Recognition of a Caldanaerobius DUF370 protein by a nanobody

A surface that mixes exposed hydrocarbon, free backbone groups and charged side chains poses a problem for any partner, which must cover the greasy parts while repaying the polar ones for the water they lose. The site on this target, a DUF370 domain-containing protein from Caldanaerobius, was of that kind: a helix bearing aliphatic side chains lay beside a strand and loop rich in charges.

Target sequence, possibly one domain of the protein: MFLHLVETKDIALKDVIAILDIDSFNNAECNIELLRHALINGRVEKLSDEESKSVIIANVDGKQVVYFSPFSSITLYKRAYIVDELNIL

Starting nanobody: EVQLVESGGGLVQAGDSLRLSCTASGRTSSNRISAWFRQAPGKEREFVSVIEWSIGLTDYADSVRGRFSISADSAKNTVYLQMNSLKPEDTAVYYCAVDNSRILQLKGLEKGMEHWGQGTQVTVSS

Computed backbone of the complex, before any changes:
Amino acid sequence: MFLHLVETKDIALKDVIAILDIDSFNNAECNIELLRHALINGRVEKLSDEESKSVIIANVDGKQVVYFSPFSSITLYKRAYIVDELNIL
Amino acid sequence: EVQLVESGGGLVQAGDSLRLSCTASGRTSSNRISAWFRQAPGKEREFVSVIEWSIGLTDYADSVRGRFSISADSAKNTVYLQMNSLKPEDTAVYYCAVDNSRILQLKGLEKGMEHWGQGTQVTVSS
């Protein structure tokens, strides 16, 4: 099952570790170090040129992936919850 | 279309401080990476410091760590390099650069820079 991030990007829900409000992300040193590691060894992607409201932390095939999203963490969480409910099989 | 203008360079004595500024004009996104590089005469250009604008993540070359500090002011579209405890080996032309790419990386940083300033001279006498 997939979480829709933007028009051209989906991510498998199994790969999503966390969806954080950007201010909450910035308040913890462990998150800063996670981003540093992703910038060097993983993948960091801006989903839009607009101001980012949320950060999506994922692990895709053992590779750390971080997305900066223009959508709120609440919006993305609702999308993820709806997908999970529809996948009751 | 993005133009970067450095300022604040000059001639100082060892132990002095200087603050460099790099102001961007033209269109930039709120999510970008800015960096400072320097080039001494007869040497290759080398990395000095980097800042990621969205969360303020910073890093430094080992030769300047603890003496230099990078910061950004999004309202002024300006990146600063505070240089303390300057040494003669810090003498160089200092360049600011920005990467506004969709994929952000610290690996291969110099080659990924999209726009460069003209440079500002810093000279540190003993």

All structures and effects on binding described here were computed, and are presumably reasonable estimates rather than measurements. Residues are numbered sequentially along each chain, without an antibody numbering scheme.

In the starting model, the binder's third complementarity-determining loop (CDR3) ran along the target strand from Arg43 to Lys46. CDR2 met the helix around target Leu35 and Leu39, and CDR1 reached target Lys46, Asp49 and Ser52. Each round mutated the current lead, the best design up to that point.

1. With Glu52 to Phe in CDR2 and Leu104 to Val in CDR3, the binder was predicted to bind much less tightly. Binder Glu52 had only grazed target Leu35 and Phe68, whereas Leu104 had rested against target Val44 and Lys46, its backbone hydrogen-bonded to that of Val44. The variant could not be placed reliably on the target. Valine's shorter reach may have contributed, but this round could not separate the mutations, and both were dropped.

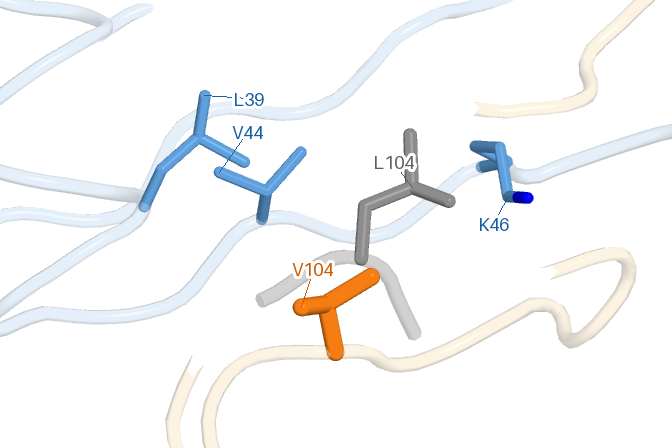
Binder Leu104 to Val, with the old side chain in gray, the new one in orange, and target Leu39, Val44 and Lys46 in blue. Here and below, any dashes link polar atoms that lie close in one sampled model; a bond that most other predictions lack is treated as absent in the text.

2. Judged against the current lead, the variant carrying Ile103 to Asn and Leu106 to Pro in CDR3 had a far looser predicted hold. Binder Ile103 had lain across target Arg43 and Glu45, while Leu106 had touched target Leu39 and Ile40 and bonded to the Leu39 backbone. No dependable complex emerged. Asparagine offers less hydrocarbon to the stems of charged side chains, and proline lacks an amide hydrogen, so either could have disturbed the pairing.

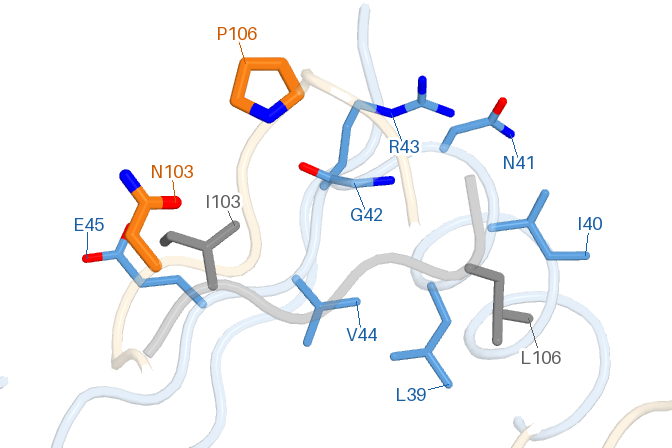
Binder Ile103 to Asn and Leu106 to Pro beside the target segment from Leu39 to Glu45.

3. In the presence of Ser30 to Ile in CDR1 and Leu104 to Asn, predicted binding was greatly diminished. Binder Ser30 had merely brushed the acidic target stretch from Asp49 to Glu51. The new contacts were uncertain, but a polar amide seemed a poor substitute for the leucine that had covered target Val44. A contribution from the isoleucine could not be excluded.

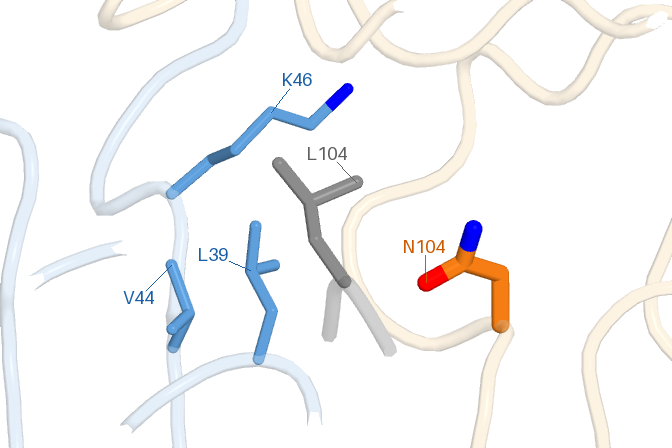
Binder Leu104 to Asn, overlaid on the earlier pose, with target Leu39, Val44 and Lys46.

4. In terms of predicted binding, Asn31 to Leu in CDR1 with Leu106 to Tyr was a step backward. Binder Asn31 had hydrogen-bonded to target Lys46 and Ser52, and a leucine side chain can form no such bonds. Tyrosine, meanwhile, brought a large ring to the position facing target Leu39 and Ile40. Either might have been costly, and the modelled arrangement was too uncertain to say which.

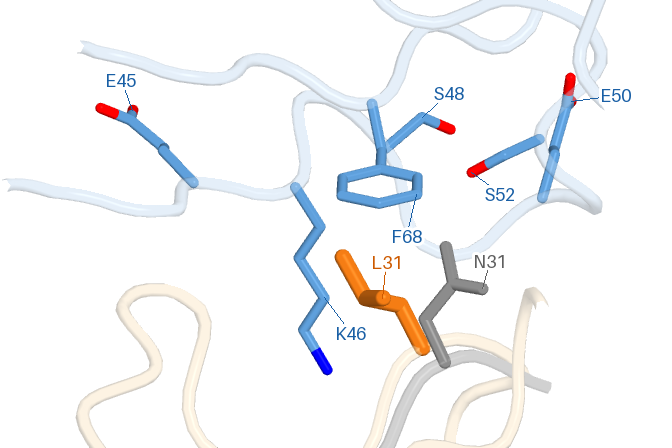
Binder Asn31 to Leu near target Lys46, Ser48, Ser52 and Phe68.

5. With Ser101 to Gln in CDR3, the binder was expected to bind less tightly. The serine had shared a hydrogen bond involving backbone with target Lys46, a residue the glutamine hardly reached. Contacts appeared elsewhere: binder Arg102 met target Glu45, binder Gln105 met target Gly42, and binder Lys107 paired its backbone with target Ile40. These apparently did not compensate, suggesting that the small serine suited this part of the loop better.

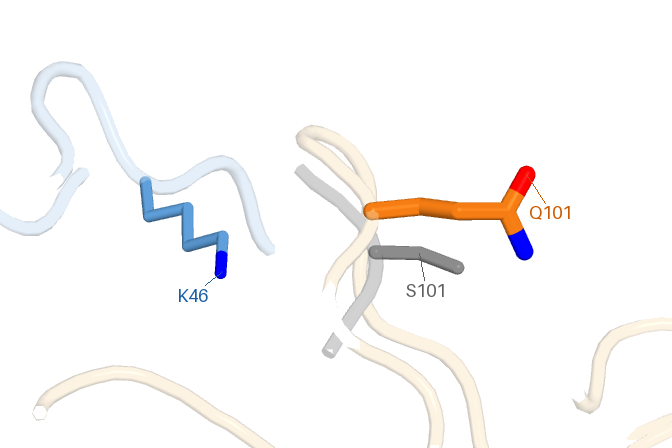
Binder Ser101 to Gln beside target Lys46.

6. Judged against the current lead, the variant with Leu104 to Val alone had a looser computed hold. The leucine's contacts with target Val44 and Lys46 gave way to an ill-defined complex. Valine is also hydrophobic, so length and branching probably mattered as well as greasiness. The loss was smaller than in round 1, implying that binder Phe52 had added a penalty there.

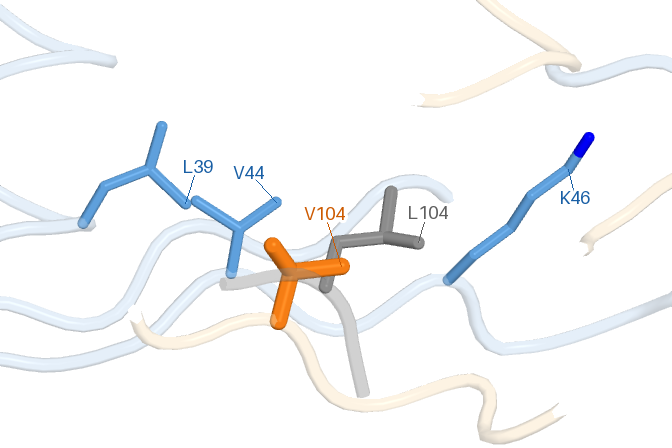
Binder Leu104 to Val among target Leu39, Val44 and Lys46.

7. In the presence of Ile55 to Leu in CDR2, modelled binding was sharply diminished. The isoleucine had nestled among target Phe25, Asn26, Leu35 and Phe68, and its isomer yielded no trustworthy placement. Because the mutation only moved a methyl branch, the result pointed to a need for isoleucine's shape, either to fit this largely hydrophobic patch or to set the conformation of the loop.

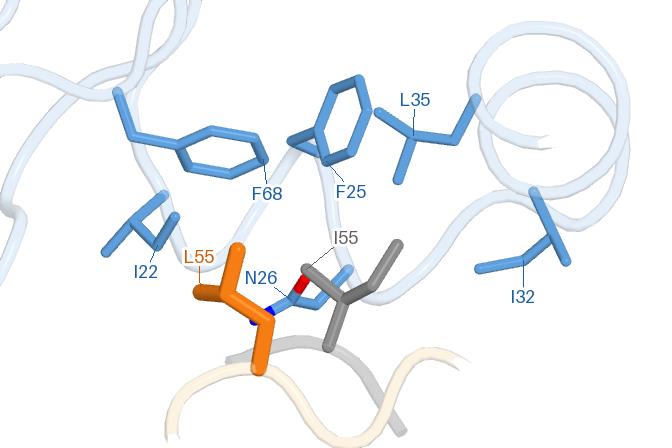
Binder Ile55 to Leu with target Phe25, Asn26, Leu35 and Phe68.

8. In terms of predicted binding, Asn100 to Glu with Leu104 to Ala, both in CDR3, was a long step backward. Binder Asn100 had hydrogen-bonded to target Lys46. Glutamate could in principle pair with that lysine, but no credible structure showed it doing so. Alanine removed most of the side chain that had covered target Val44, a plausible cause given round 6, though not an isolated one.

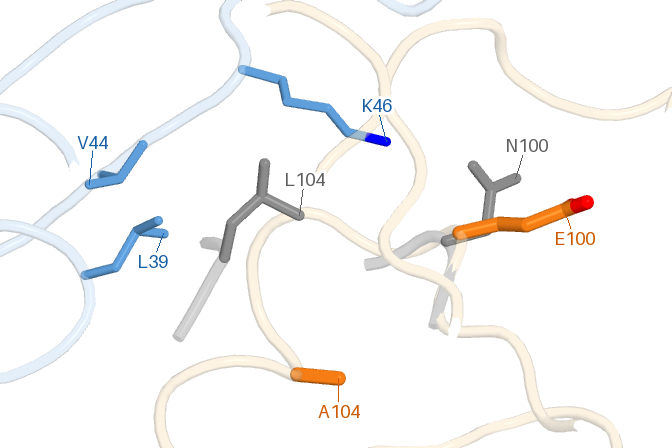
Binder Asn100 to Glu and Leu104 to Ala, overlaid on the earlier pose, with target Leu39, Val44 and Lys46.

9. With Thr28 to Leu in CDR1 and Glu52 to Leu, the binder was predicted to bind less tightly. Binder Thr28 had made no lasting contact, and Glu52 had only skirted target Leu35 and Phe68. The variant's position on the target was unresolved, and the contacts did not explain the loss.

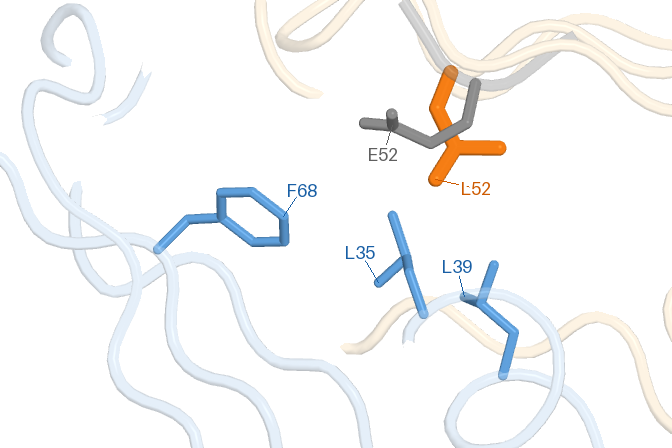
Binder Glu52 to Leu near target Leu35, Leu39 and Phe68.

10. Judged against the current lead, the Asn31 to Asp and Ile55 to Gly variant had a much looser predicted hold. It settled into no convincing orientation. Aspartate put a negative charge where the asparagine had bonded to target Ser52, near an acidic stretch, while glycine removed the side chain that had met target Phe25, Leu35 and Phe68. Repulsion and lost packing were both possible causes.

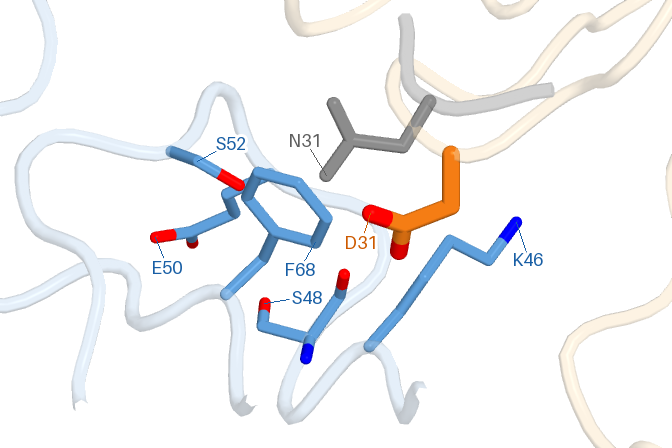
Binder Asn31 to Asp, overlaid on the earlier pose, with target Lys46, Glu50 and Ser52.

11. In the presence of Thr58 to Glu in CDR2 and Leu106 to Phe, computed binding was greatly diminished. Binder Thr58 had lain just within reach of target Arg36, but the new complex was too doubtful to establish a salt bridge from the glutamate. A flat ring may have fitted target Leu39 and Ile40 less well than leucine, although here, as in round 4, it came with another mutation. The starting design remained the current lead.

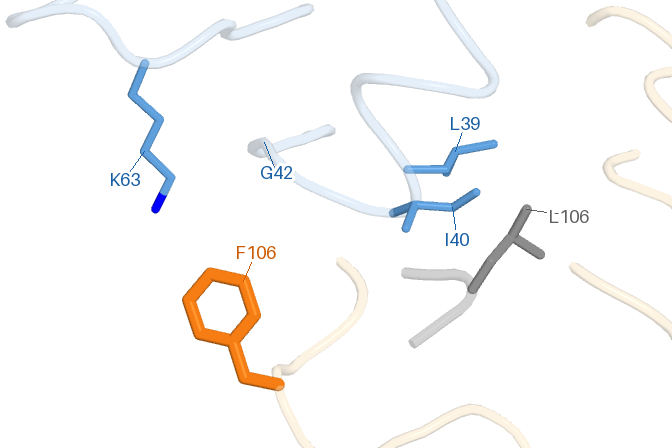
Binder Leu106 to Phe, overlaid on the earlier pose, with target Leu39, Ile40, Gly42 and Lys63.

12. In terms of predicted binding, Thr58 to Asn was an improvement, and the variant became the current lead. The threonine's glancing contact with target Arg36 disappeared, and the asparagine made no persistent contact of its own. Instead the binder shifted: its Arg32 formed a salt bridge with target Asp49, its Ser54 met target Lys46, and its Leu57 reached target Val44. Binder Ser29 left target Asp49, and binder Asn31 left target Lys46. The benefit therefore seemed indirect, arising from the new seating.

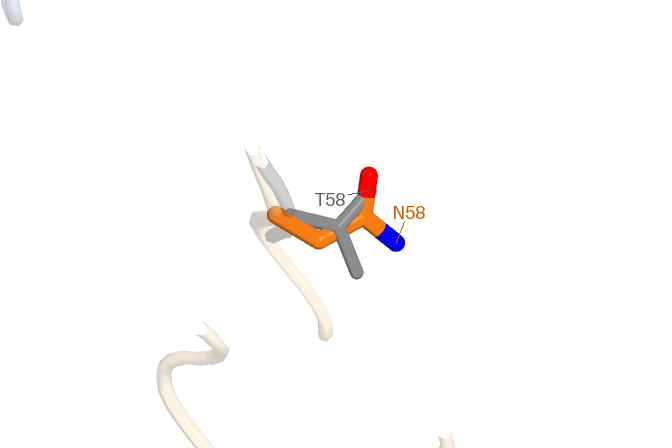
Binder Thr58 to Asn, with the two binders superimposed and no target residue near enough to draw.

13. With Leu104 to Ala and Gln105 to Ser in CDR3, the binder was expected to bind far less tightly. In the shifted lead, binder Leu104 had leaned on target Leu39 while keeping its backbone bond to target Val44, and binder Gln105 had lain along target Arg43. No reliable geometry was obtained. Shortening both side chains probably removed packing that supported the paired backbones.

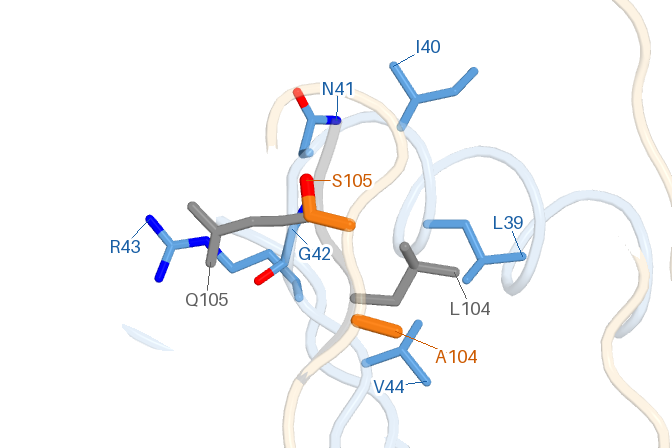
Binder Leu104 to Ala and Gln105 to Ser beside the target segment from Leu39 to Val44.

14. Judged against the current lead, the variant with Leu57 to Tyr in CDR2 and Leu106 to Phe had a far looser modelled hold. Both binder leucines had converged on target Leu39, with Leu57 also touching target Leu35 and Val44. The new contacts could not be assigned. Aromatic rings may have crowded this aliphatic cluster, though neither was tested alone.

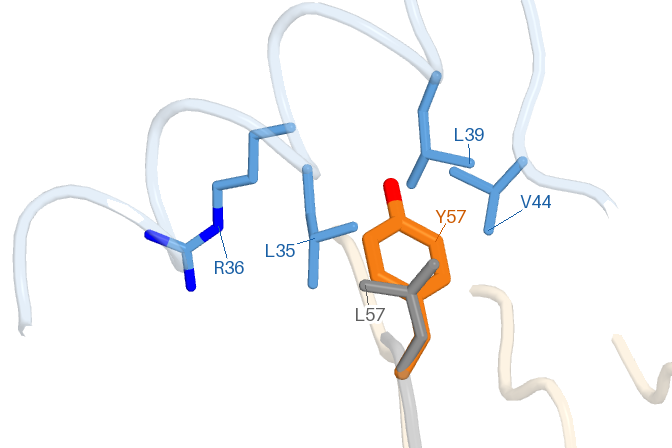
Binder Leu57 to Tyr, overlaid on the earlier pose, with target Leu35, Arg36, Leu39 and Val44.

15. In the presence of Gln105 to Asn, predicted binding was strongly diminished. The shorter amide rested on target Gly42 instead of Arg43, and the binder moved. Its Asn31 again engaged target Lys46 and Ser52, and its Ile55 met target Asn26, but the contacts gained in round 12 vanished, including the salt bridge from binder Arg32. In this background, glutamine's extra methylene may have helped to maintain the shifted seating.

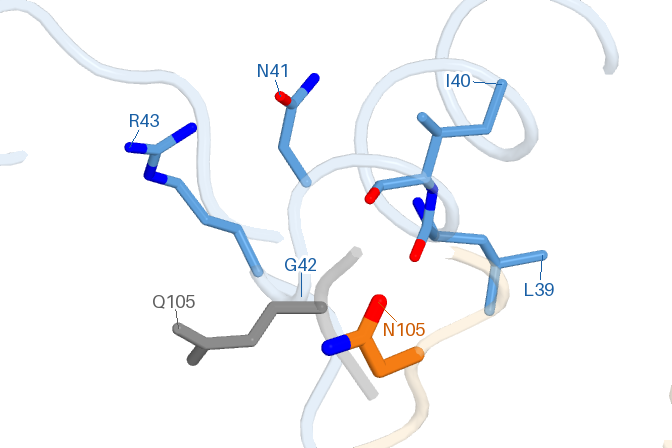
Binder Gln105 to Asn beside the target segment from Leu39 to Arg43.

16. In terms of computed binding, Asp59 to Gly in CDR2 with Arg102 to Ile in CDR3 was a large step backward. Binder Arg102 had paired its backbone with target Lys46, lain against target Lys46 and Ser48, and formed a salt bridge with target Asp49. Binder Asp59 had touched target Leu39. The variant's placement was uncertain, and the lost positive charge was a likely contributor that could not be separated from the effect of glycine.

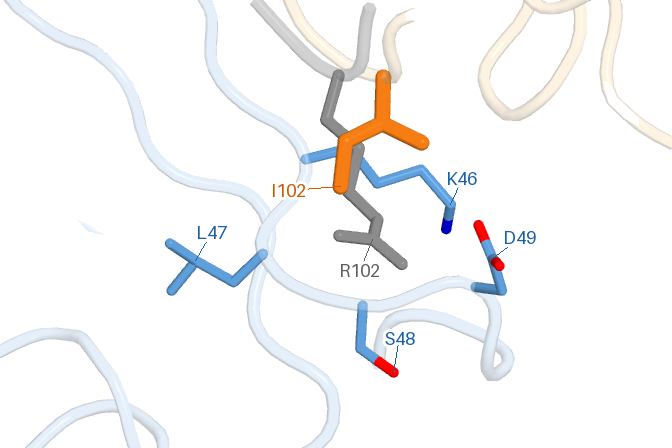
Binder Arg102 to Ile, overlaid on the earlier pose, with target Lys46, Leu47, Ser48 and Asp49.

17. With Asp59 to Tyr and, in CDR3, Gly112 to Arg, the binder was predicted to bind more tightly, and both mutations were carried forward. Binder Asp59, originally salt-bridged to target Arg36, had by this stage been touching only target Leu39. Tyrosine spread across target Arg36, Leu39 and Ile40, and binder Gln105 gained a hydrogen bond to the backbone of target Gly42. A ring plausibly suited this helix face better than a carboxylate. Neither residue at binder position 112 made sustained contact, but an indirect contribution remained possible.

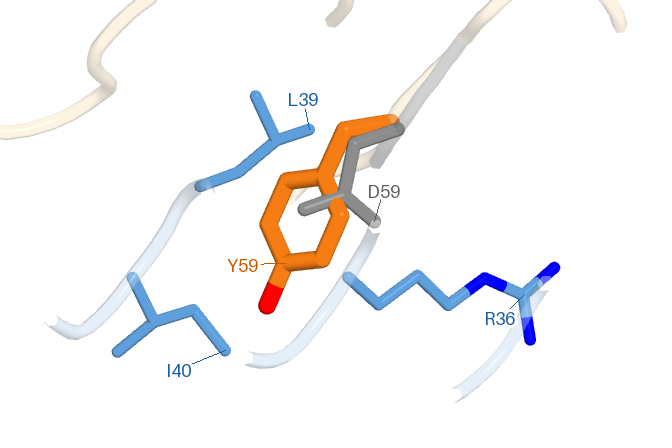
Binder Asp59 to Tyr with target Arg36, Leu39 and Ile40.

18. Judged against the current lead, the variant with Glu52 to Met and, in CDR3, Lys107 to Pro had a firmer predicted hold, and it took over as lead. Proline settled against target Ile40, whereas the lysine had found no regular partner. Methionine, like the glutamate before it, only skimmed target Lys46. The proline may have added nonpolar contact and stiffened the loop, although replacing the glutamate could also have helped.

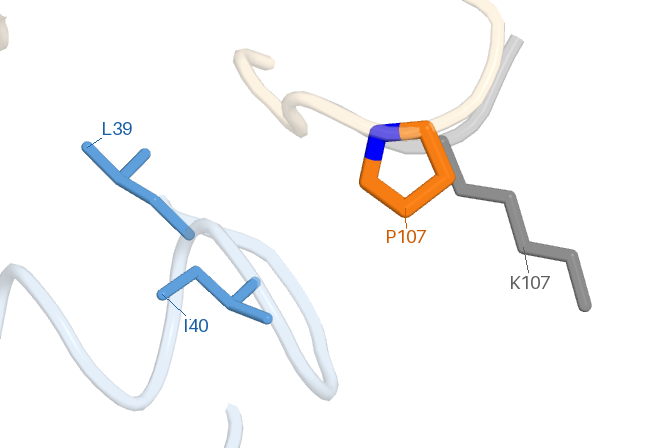
Binder Lys107 to Pro beside target Leu39 and Ile40.

19. In the presence of Asn58 to Thr and Gln105 to Asn, predicted binding was essentially unaffected, and the current lead was retained. Binder position 58 had no stable contact either way. Binder Asn105 kept the contact with target Arg43 but lost the hydrogen bond to target Gly42. Given rounds 12 and 15, a loss might have been expected. Perhaps the intervening mutations had secured the interface enough to make these residues less important.

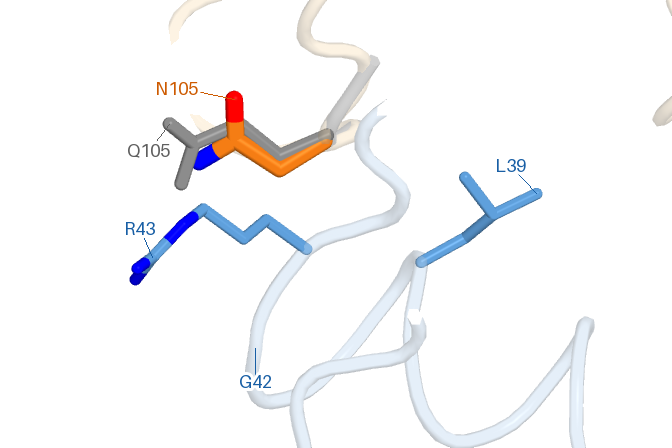
Binder Gln105 to Asn with target Leu39, Gly42 and Arg43.

The best design overall came from round 18. It combined Glu52 to Met, Thr58 to Asn, Asp59 to Tyr, Lys107 to Pro and Gly112 to Arg. Its interface was modelled with confidence, and its predicted binding was far better than that of the starting nanobody.

Final sequence: EVQLVESGGGLVQAGDSLRLSCTASGRTSSNRISAWFRQAPGKEREFVSVIMWSIGLNYYADSVRGRFSISADSAKNTVYLQMNSLKPEDTAVYYCAVDNSRILQLPGLEKRMEHWGQGTQVTVSS

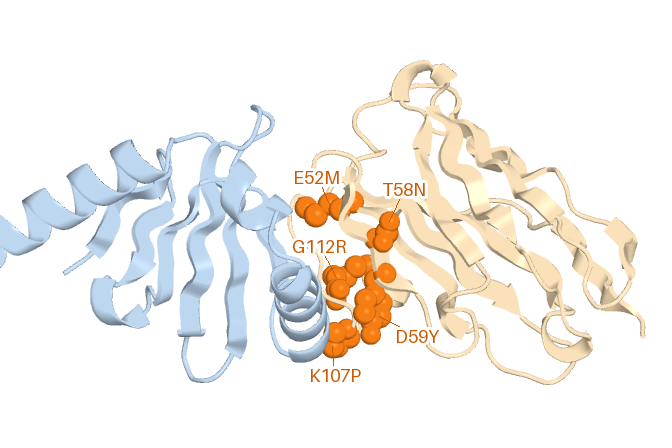
The whole final complex, with the target in pale blue, the binder in pale orange, and side chains that differ from the start as orange spheres.

For this target, the predictions favored a CDR3 whose Arg102, Leu104 and Leu106 bonded backbone to backbone with target Lys46, Val44 and Leu39, respectively, while binder Ile103 and Gln105 lay against target Arg43. Around that pairing they favored aliphatic side chains of particular shapes. The evidence was most direct for binder Leu104, against target Leu39, and binder Ile55, against target Lys46 and Phe68, where even conservative single mutations lowered predicted binding. Binder Leu57 and Leu106 completed the cluster around target Leu39.

At the margins, the preferred designs covered the helix with binder Tyr59 and Pro107, each introduced alongside another mutation, and met target Asp49 with the positive charges of binder Arg32 and Arg102. Binder Asn58 and Gln105 mattered in earlier backgrounds but could later be replaced together without apparent cost. The binder's framework Arg65 lay near target Arg36, a possible repulsion that went untested.

The predictions argued against shortening binder Leu104, rebranching Ile55 or enlarging Ser101 to glutamine. Less certainly, because those mutations came in pairs, they also disfavored aromatic rings at binder positions 57 and 106, proline at 106, asparagine at 103 or 104, and loss of the charge at 102.